# Substitutions in a minibinder against a Streptomyces tautomerase family protein

The target is a tautomerase family protein from an unclassified Streptomyces.

Target sequence: MPMLDVYIPTGALAPDAERTLMDELTSILLRAEGADPSNAFARQISWAFLHRPEVFVAGAIPEKPHYRVIAGVPEGQLNGAAKKQQLVAEVTDAIVRAEGANDEKAQDRVWVFPLEIPEGHWGSFGSIQSLADILGAAIGDADKGRGVAQHRIAQSRQERGLPTA

Starting minibinder: PPLDRYEVLERVLEEEDFPYLSLTSAEFDEFWDEFEAADGDEDAAIRRFRRALARIRRRRRRQ

In silico complex, binder last:
């Protein structure tokens, strides 16, 4: 059950390229969660919100478009620094390709924020959704969904511990 | 330290680029049975999980 907030200034992308980008970003985030990006149910619960920002860089209107993506998943669904790095790289590359500006510094105009929503904080369809319930529905087994959820949440929390000297 | 069946499963699925959320309940049980048969031997668990995943992929190609 992923969500995307995609910030694309008006006119930055051609309409067809933008539609293709939004579909590609959905697939990228689903894959990062460990889902099959072609699964119809997984796609139906993958929402993306397209925003049209006025962007200021160093307090001024920039000459070239600047983009932001917030990629939201439930806690435990994006474990490991390597997985977060891959997501950032893939999203950045997809936006650079969609822009098509032949600008070797185009990646410098893209920010990507992988965001884990804390367990107990995901509200959808009028209720708080637990990771155990989400995974139990996907697997078709409540006990397995709970077991996977417990492991993944514990792993995420362990990875967010403070560095030792 | 004791083997963690979830860590072994995630390792094998990531190596094989297999989406773990596409596993069915019966397929999870197949891995858990292989984990028990490995009896705490990590290398055996990994080999058994790779073979189980290969079986799963073969069954899915016939469908």
């Amino acid at each position: 059950m992923p969500m995307l907030d995609v910030y694309i200034p008006t006119g930055a992308l051609a309409p067809d390229a933008e539609r293709t980008l939004m579909d590609e970003l959905t697939s990228i985030l689903l894959r990062a969660e460990g889902a099959d990006p072609s699964n119809a149910f997984a796609r139906q619960i993958s929402w993306a919100f397209l925003h049209r920002p006025e962007v200021f860089v160093a307090g001024a209107i920039p000459e070239k478009p600047h983009y932001r993506v917030i990629a939201g998943v439930p806690e435990g669904q994006l474990n490991g620094a390597a997985k977060k790095q891959q997501l950032v790289a893939e999203v950045t590359d997809a936006i650079v390709r969609a822009e098509g500006a032949n600008d070797e510094k185009a990646q410098d105009r893209v920010w990507v924020f992988p965001l884990e929503i804390p367990e107990g904080h995901w509200g959808s369809f009028g209720s708080i959704q637990s990771l155990a319930d989400i995974l139990g529905a996907a697997i078709g087994d409540a006990d397995k969904g709970r077991g996977v959820a417990q492991h993944r949440i514990a792993q995420s929390r362990q990875e967010r511990g403070l560095p030792t000297a | 330290p004791p083997l963690d069946r979830y860590e072994v499963l995630e390792r094998v699925l990531e190596e094989e680029d297999f989406p773990y959320l596409s596993l069915t309940s019966a397929e999870f049980d197949e891995f858990w049975d292989e984990f028990e048969a490995a009896d705490g031997d990590e290398d055996a668990a990994i080999r058994r999980f790779r073979r189980a995943l290969a079986r799963i992929r073969r069954r899915r190609r016939r469908q």

All structures and effects on binding here are computed, not measured, and reflect a prediction model's assessment of the interface.

## 1. p.Tyr6Arg and p.Glu10Asp

With p.Tyr6Arg and p.Glu10Asp in the binder's first helix, predicted binding is much weaker, so the starting design remains the baseline. Tyr6 lies against target Gly147, Val148 and His151, while Glu10 forms a salt bridge with target Arg152. The mutant cannot be placed reliably, but arginine may be unwelcome beside that basic patch, and aspartate may fall short of its partner.

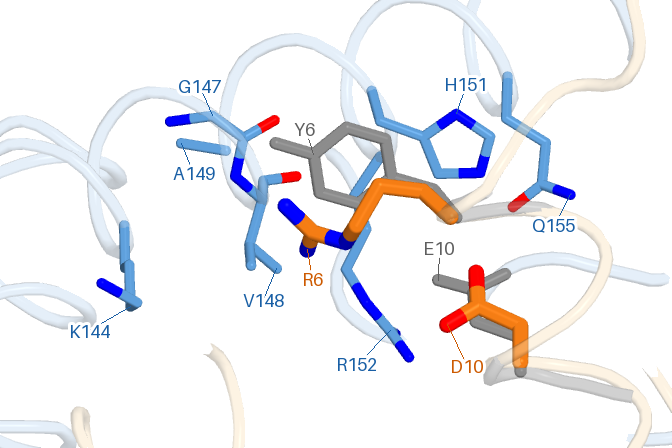
Substitutions p.Tyr6Arg and p.Glu10Asp overlaid on the baseline pose near target Val148, His151 and Arg152, with old side chains gray, new ones orange and target residues blue. Throughout, dashed lines are the polar contacts of just the one model drawn; the text goes by what most predictions agree on, which may be fewer bonds.

## 2. p.Ser25Gly and p.Arg62Ala

Combining p.Ser25Gly with p.Arg62Ala strengthens predicted binding, and both enter the baseline. In the second helix, Ser25 hydrogen-bonds to target Asp141 and Lys144, whereas glycine only grazes them and target Ile139. Binder position 62, in the third helix, has no lasting contact either way. The contacts do not explain the gain.

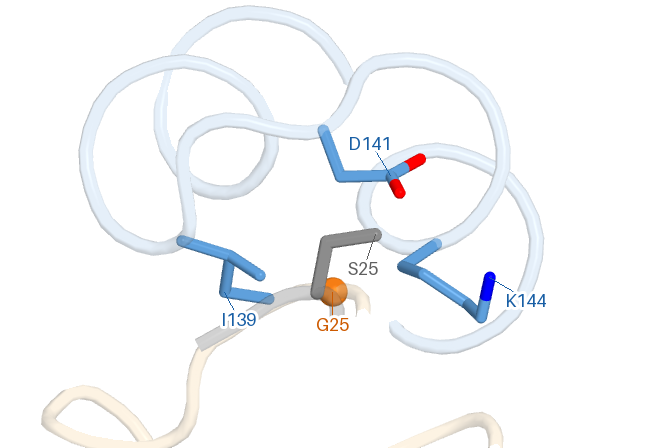
The p.Ser25Gly site beside target Ile139, Asp141 and Lys144.

## 3. p.Glu27Asp and p.Asp43Ala

The mutant with p.Glu27Asp and p.Asp43Ala is predicted to bind more strongly and becomes the baseline. These positions, in the binder's second and third helices, do not steadily engage the target before or after. Any benefit is presumably indirect, perhaps through helix stability or overall charge.

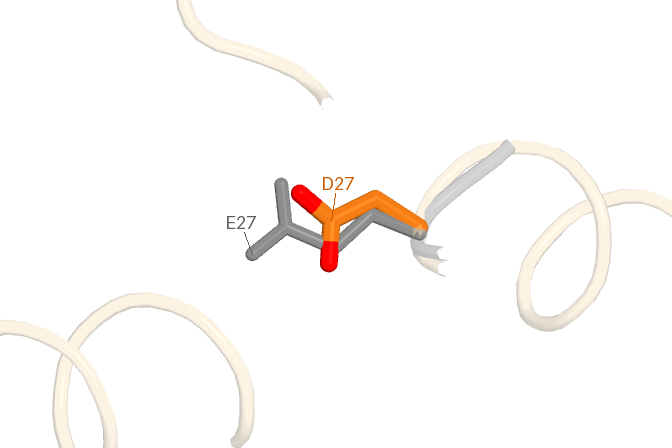
The p.Glu27Asp site, with no target residue near enough to draw.

## 4. p.Glu10Gln and p.Trp32Asp

After p.Glu10Gln and p.Trp32Asp, predicted binding is weaker, and neither is kept. Gln10 retains the hydrogen bonds that Glu10 makes to target His151 and Gln155 in this baseline, but loses the salt bridge to target Arg152. Binder Asp32 gains a salt bridge with target Lys144, which Trp32 only brushes. The new ion pair apparently cannot offset losing the old one, the tryptophan's bulk, or both.

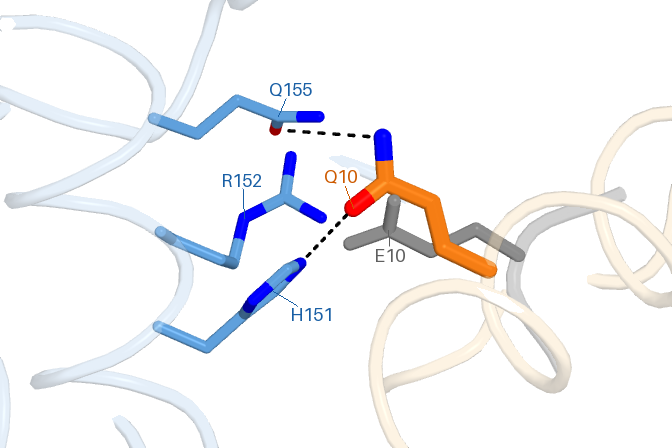
The p.Glu10Gln site with target His151, Arg152 and Gln155.

## 5. p.Leu21Val and p.Leu23Lys

Introducing p.Leu21Val and p.Leu23Lys greatly weakens predicted binding, and the baseline stands. In the binder's loop, Leu21 sits against target Gly34 and Ala35 and shares a backbone hydrogen bond with that glycine; Leu23 skims target Ile139. No dependable pose emerges for the mutant. Valine may be too short, and lysine may be poorly suited to a nonpolar neighbor.

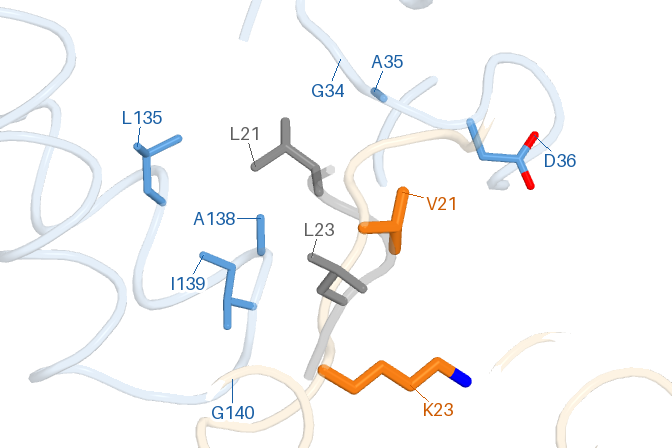
Substitutions p.Leu21Val and p.Leu23Lys laid onto the baseline pose near target Gly34, Ala35 and Ile139.

## 6. p.Tyr20Gln and p.Leu21Tyr

Together, p.Tyr20Gln and p.Leu21Tyr give weaker predicted binding and are dropped. Binder Gln20 keeps the backbone bond to target Gly34 and a hydrogen bond to Arg152, but loses tyrosine's packing and its bond to target Gln77. Binder Tyr21 now hydrogen-bonds to target Gln77, Arg152 and the Glu33 backbone, and extends its packing to target Leu135 and Ala138. Meanwhile, binder Glu10 loses its bonds to target His151 and Gln155, suggesting that the rearrangement carries costs elsewhere.

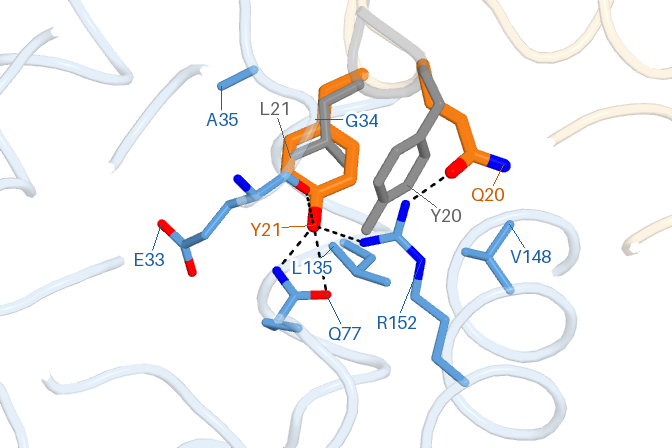
Substitutions p.Tyr20Gln and p.Leu21Tyr among target Glu33, Gly34, Gln77, Leu135 and Arg152.

## 7. p.Pro19Lys and p.Gly25Trp

For p.Pro19Lys with p.Gly25Trp, predicted binding is far weaker, leaving the baseline unchanged. Binder Pro19 rests on target Ala35 and Asp36, and Gly25 lies close to target Ile139, Asp141 and Lys144. The mutant's placement is uncertain; losing proline could loosen the loop, while tryptophan could crowd the target.

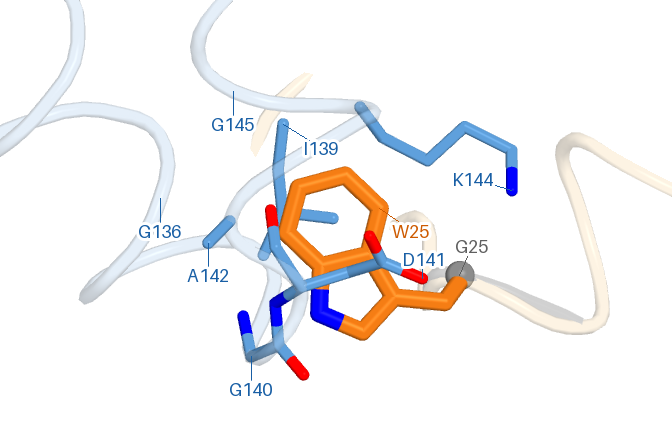
Substitution p.Gly25Trp superposed on the baseline pose by target Ile139, Asp141 and Lys144.

## 8. p.Val8Leu and p.Gly25Ser

Pairing p.Val8Leu with p.Gly25Ser weakens predicted binding, so both are left behind. Binder position 8 has no persistent target contact with either side chain, and Ser25 recovers its hydrogen bonds to target Asp141 and Lys144. Alongside mutant 2, this suggests that glycine suits this spot better despite those bonds, although neither mutant isolates it.

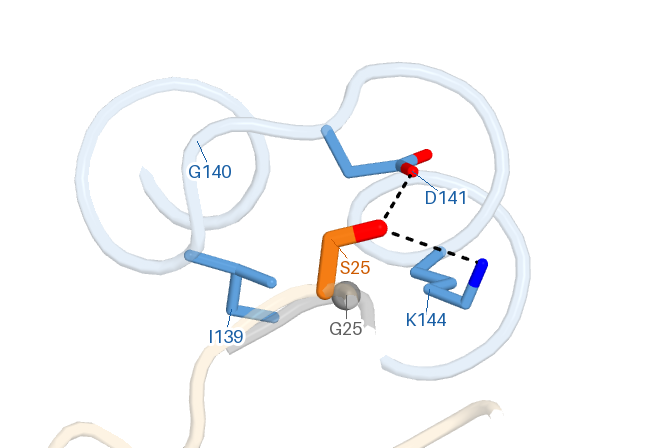
The p.Gly25Ser site next to target Ile139, Asp141 and Lys144.

## 9. p.Glu14Ala and p.Leu21Ser

Substitutions p.Glu14Ala and p.Leu21Ser make predicted binding much weaker and are not retained. The binder adopts another pose, in which Ala14 lacks glutamate's light contact with target Lys83. Ser21 leaves target Gly34 and Ala35, its backbone bonding to target Gln85 instead. A small polar residue may be unable to seat the loop as leucine does.

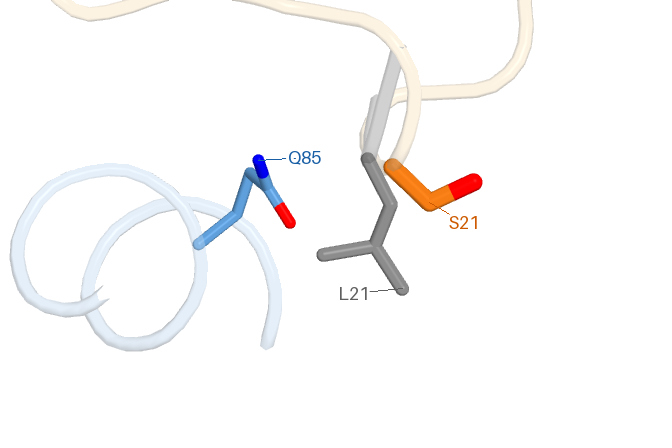
Substitution p.Leu21Ser near target Gln85, with the baseline binder laid onto the new pose.

## 10. p.Tyr6His and p.Tyr20Leu

With p.Tyr6His and p.Tyr20Leu, predicted binding is stronger, and this mutant becomes the baseline. His6 preserves ring packing against target Gly147, Val148 and His151. Leu20 keeps the backbone bond to target Gly34 and contact with Val148, but gives up hydrogen bonds to target Gln77 and Arg152.

Elsewhere, binder Leu21 gains packing against target Leu135 and Ile139, Glu14 regains a salt bridge with target Lys83, and Glu10 loses its bonds to target His151 and Gln155. Better nonpolar seating of the loop may outweigh the lost hydrogen bonds, though neither substitution can be credited alone.

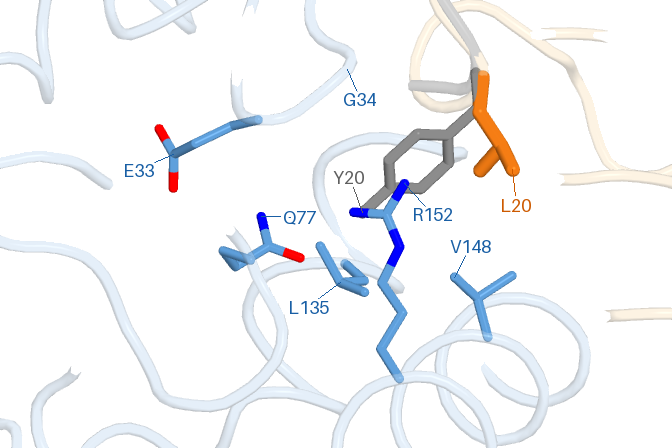
The p.Tyr20Leu site with target Gly34, Gln77, Val148 and Arg152.

## 11. p.Leu20Asn and p.Leu21His

The p.Leu20Asn and p.Leu21His mutant has far weaker predicted binding, so the baseline keeps both leucines. There is no trustworthy pose to inspect. Polar side chains probably make poor partners for target Val148, Leu135 and Ile139, which the leucines cover.

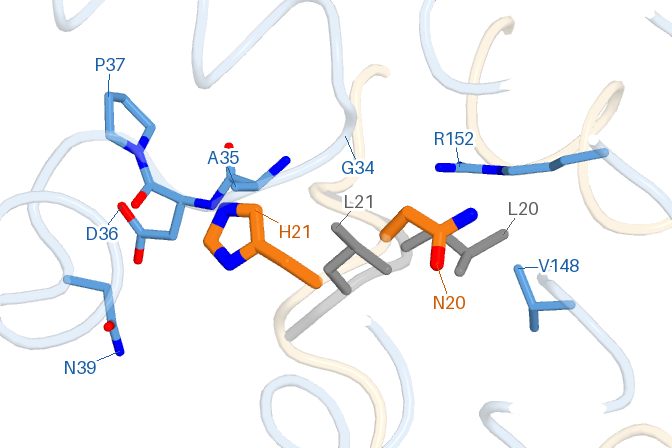
Substitutions p.Leu20Asn and p.Leu21His overlaid on the baseline pose near target Gly34, Ala35 and Val148.

## 12. p.Pro19Ile and p.Phe28Tyr

Under p.Pro19Ile and p.Phe28Tyr, predicted binding weakens sharply, and the baseline holds. Both keep their predecessors' partners: Ile19 meets target Ala35 and Asp36, and Tyr28 meets target Ile139, Lys144 and Val148. However, binder Leu20 loses its hold on target Gly34 and Val148, and Glu14 its salt bridge with target Lys83. Proline may shape the loop, or the added hydroxyl may shift the binder.

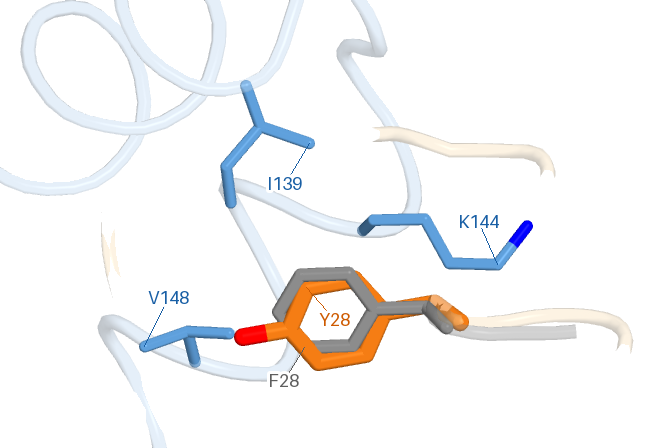
The p.Phe28Tyr site against target Ile139, Lys144 and Val148.

## 13. p.His6Arg and p.Glu7Thr

Making p.His6Arg and p.Glu7Thr leaves predicted binding much weaker, and neither carries forward. Baseline His6 lies along target Gly147, Val148 and His151, while Glu7 only grazes that last residue; the mutant finds no convincing pose. As in mutant 1, arginine may be a poor replacement for a ring near target Arg152, though it again has a companion substitution.

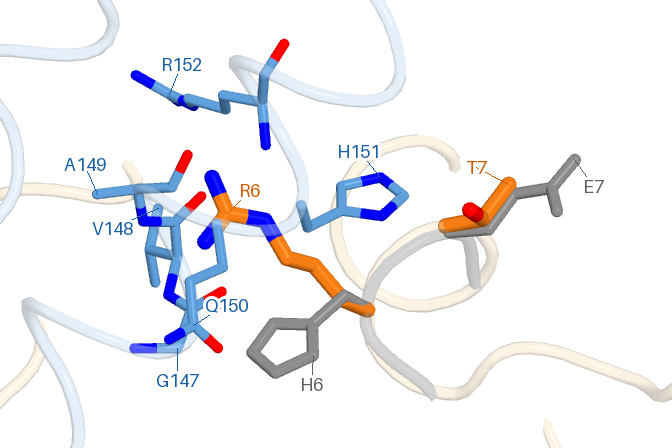
Substitutions p.His6Arg and p.Glu7Thr laid onto the baseline pose beside target Gly147, Val148, His151 and Arg152.

## 14. p.Leu21Gln and p.Asp29Tyr

Carrying p.Leu21Gln and p.Asp29Tyr, this mutant is predicted to bind far more weakly and is set aside. The pose changes, with Gln21 trading leucine's contacts for a backbone bond to target Gln85. Binder Tyr29 packs against and hydrogen-bonds to target Glu90, replacing aspartate's salt bridge with target Lys144. Either loss could unseat the binder.

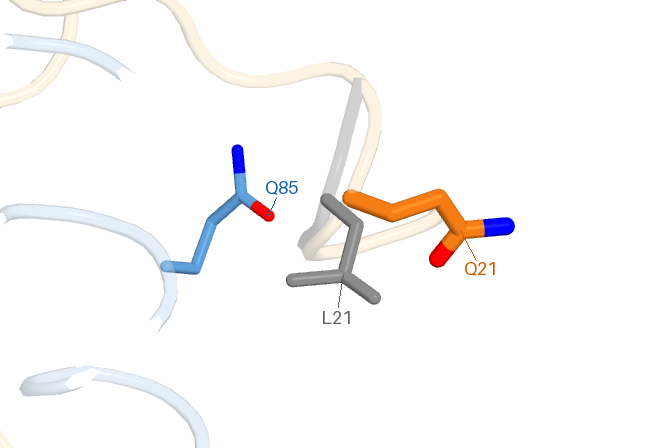
Substitution p.Leu21Gln by target Gln85, with the baseline binder superposed on the new pose.

## 15. p.Glu10Phe and p.Leu21Ala

With p.Glu10Phe and p.Leu21Ala, predicted binding is much weaker, and the baseline stays. In an altered pose, Phe10 touches target Ala82 and the Ala21 backbone bonds to target Gln85. Removing both the charge that pairs with target Arg152 and leucine's bulk plausibly leaves too little to hold the original arrangement.

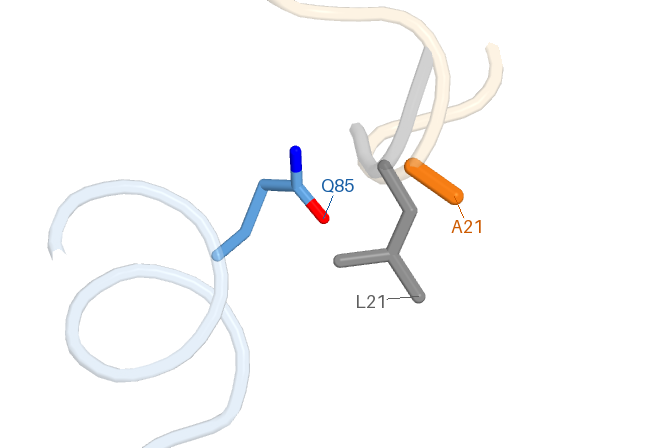
Substitution p.Leu21Ala near target Gln85, with the baseline binder overlaid on the new pose.

## 16. p.Leu20Gly and p.Leu23Phe

The combination of p.Leu20Gly and p.Leu23Phe yields far weaker predicted binding and is not adopted. The mutant cannot be positioned with confidence. Glycine removes the side chain that meets target Val148 and may make the loop too flexible, while phenylalanine may be too bulky where Leu23 skims target Ile139.

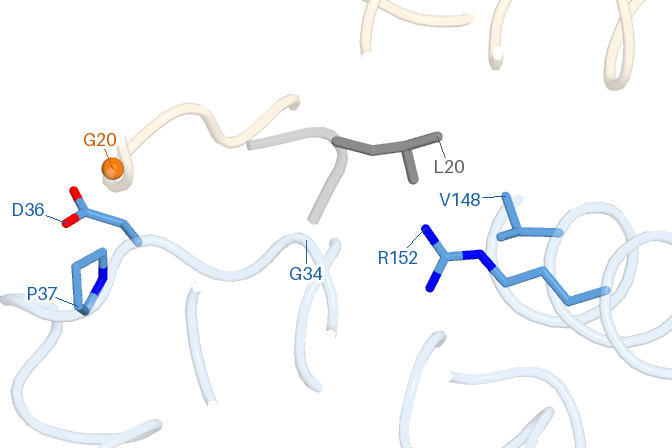
Substitution p.Leu20Gly placed on the baseline pose near target Gly34, Val148 and Arg152.

## What the predictions favor

The best design is mutant 10, carrying p.Tyr6His, p.Tyr20Leu, p.Ser25Gly, p.Glu27Asp, p.Asp43Ala and p.Arg62Ala. Its interface is confidently modelled, and its predicted binding is far stronger than the starting design's.

Final sequence: PPLDRHEVLERVLEEEDFPLLSLTGADFDEFWDEFEAADGDEAAAIRRFRRALARIRRRRRAQ

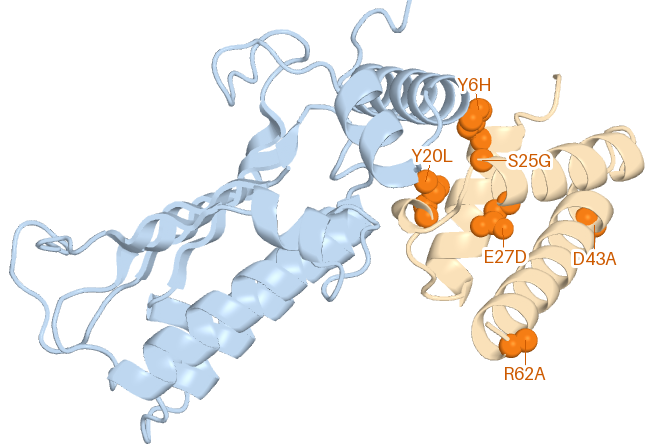
The final complex, with the target pale blue, the binder pale orange and side chains that differ from the start as orange spheres.

Because substitutions come in pairs, preferences at single positions are inferences. The predictions favor a nonpolar binder loop, with Pro19 on target Ala35 and Asp36, and leucines at 20 and 21 that bond through their backbones to target Gly34 while covering target Val148, Leu135 and Ile139. Rings flank it: histidine or tyrosine at binder position 6 against target Gly147, Val148 and His151, and Phe28 against target Ile139, Lys144 and Val148. Acidic binder residues Glu10, Glu14 and Asp29 pair with target Arg152, Lys83 and Lys144 respectively, and glycine appears preferable at binder position 25.

The predictions disfavor mutants with small or polar replacements for the loop leucines at 20 and 21, arginine at 6, tryptophan at 25, or loss of Pro19 or Glu10. Extra hydrogen bonds alone do not reliably strengthen predicted binding; keeping the loop seated appears to matter more.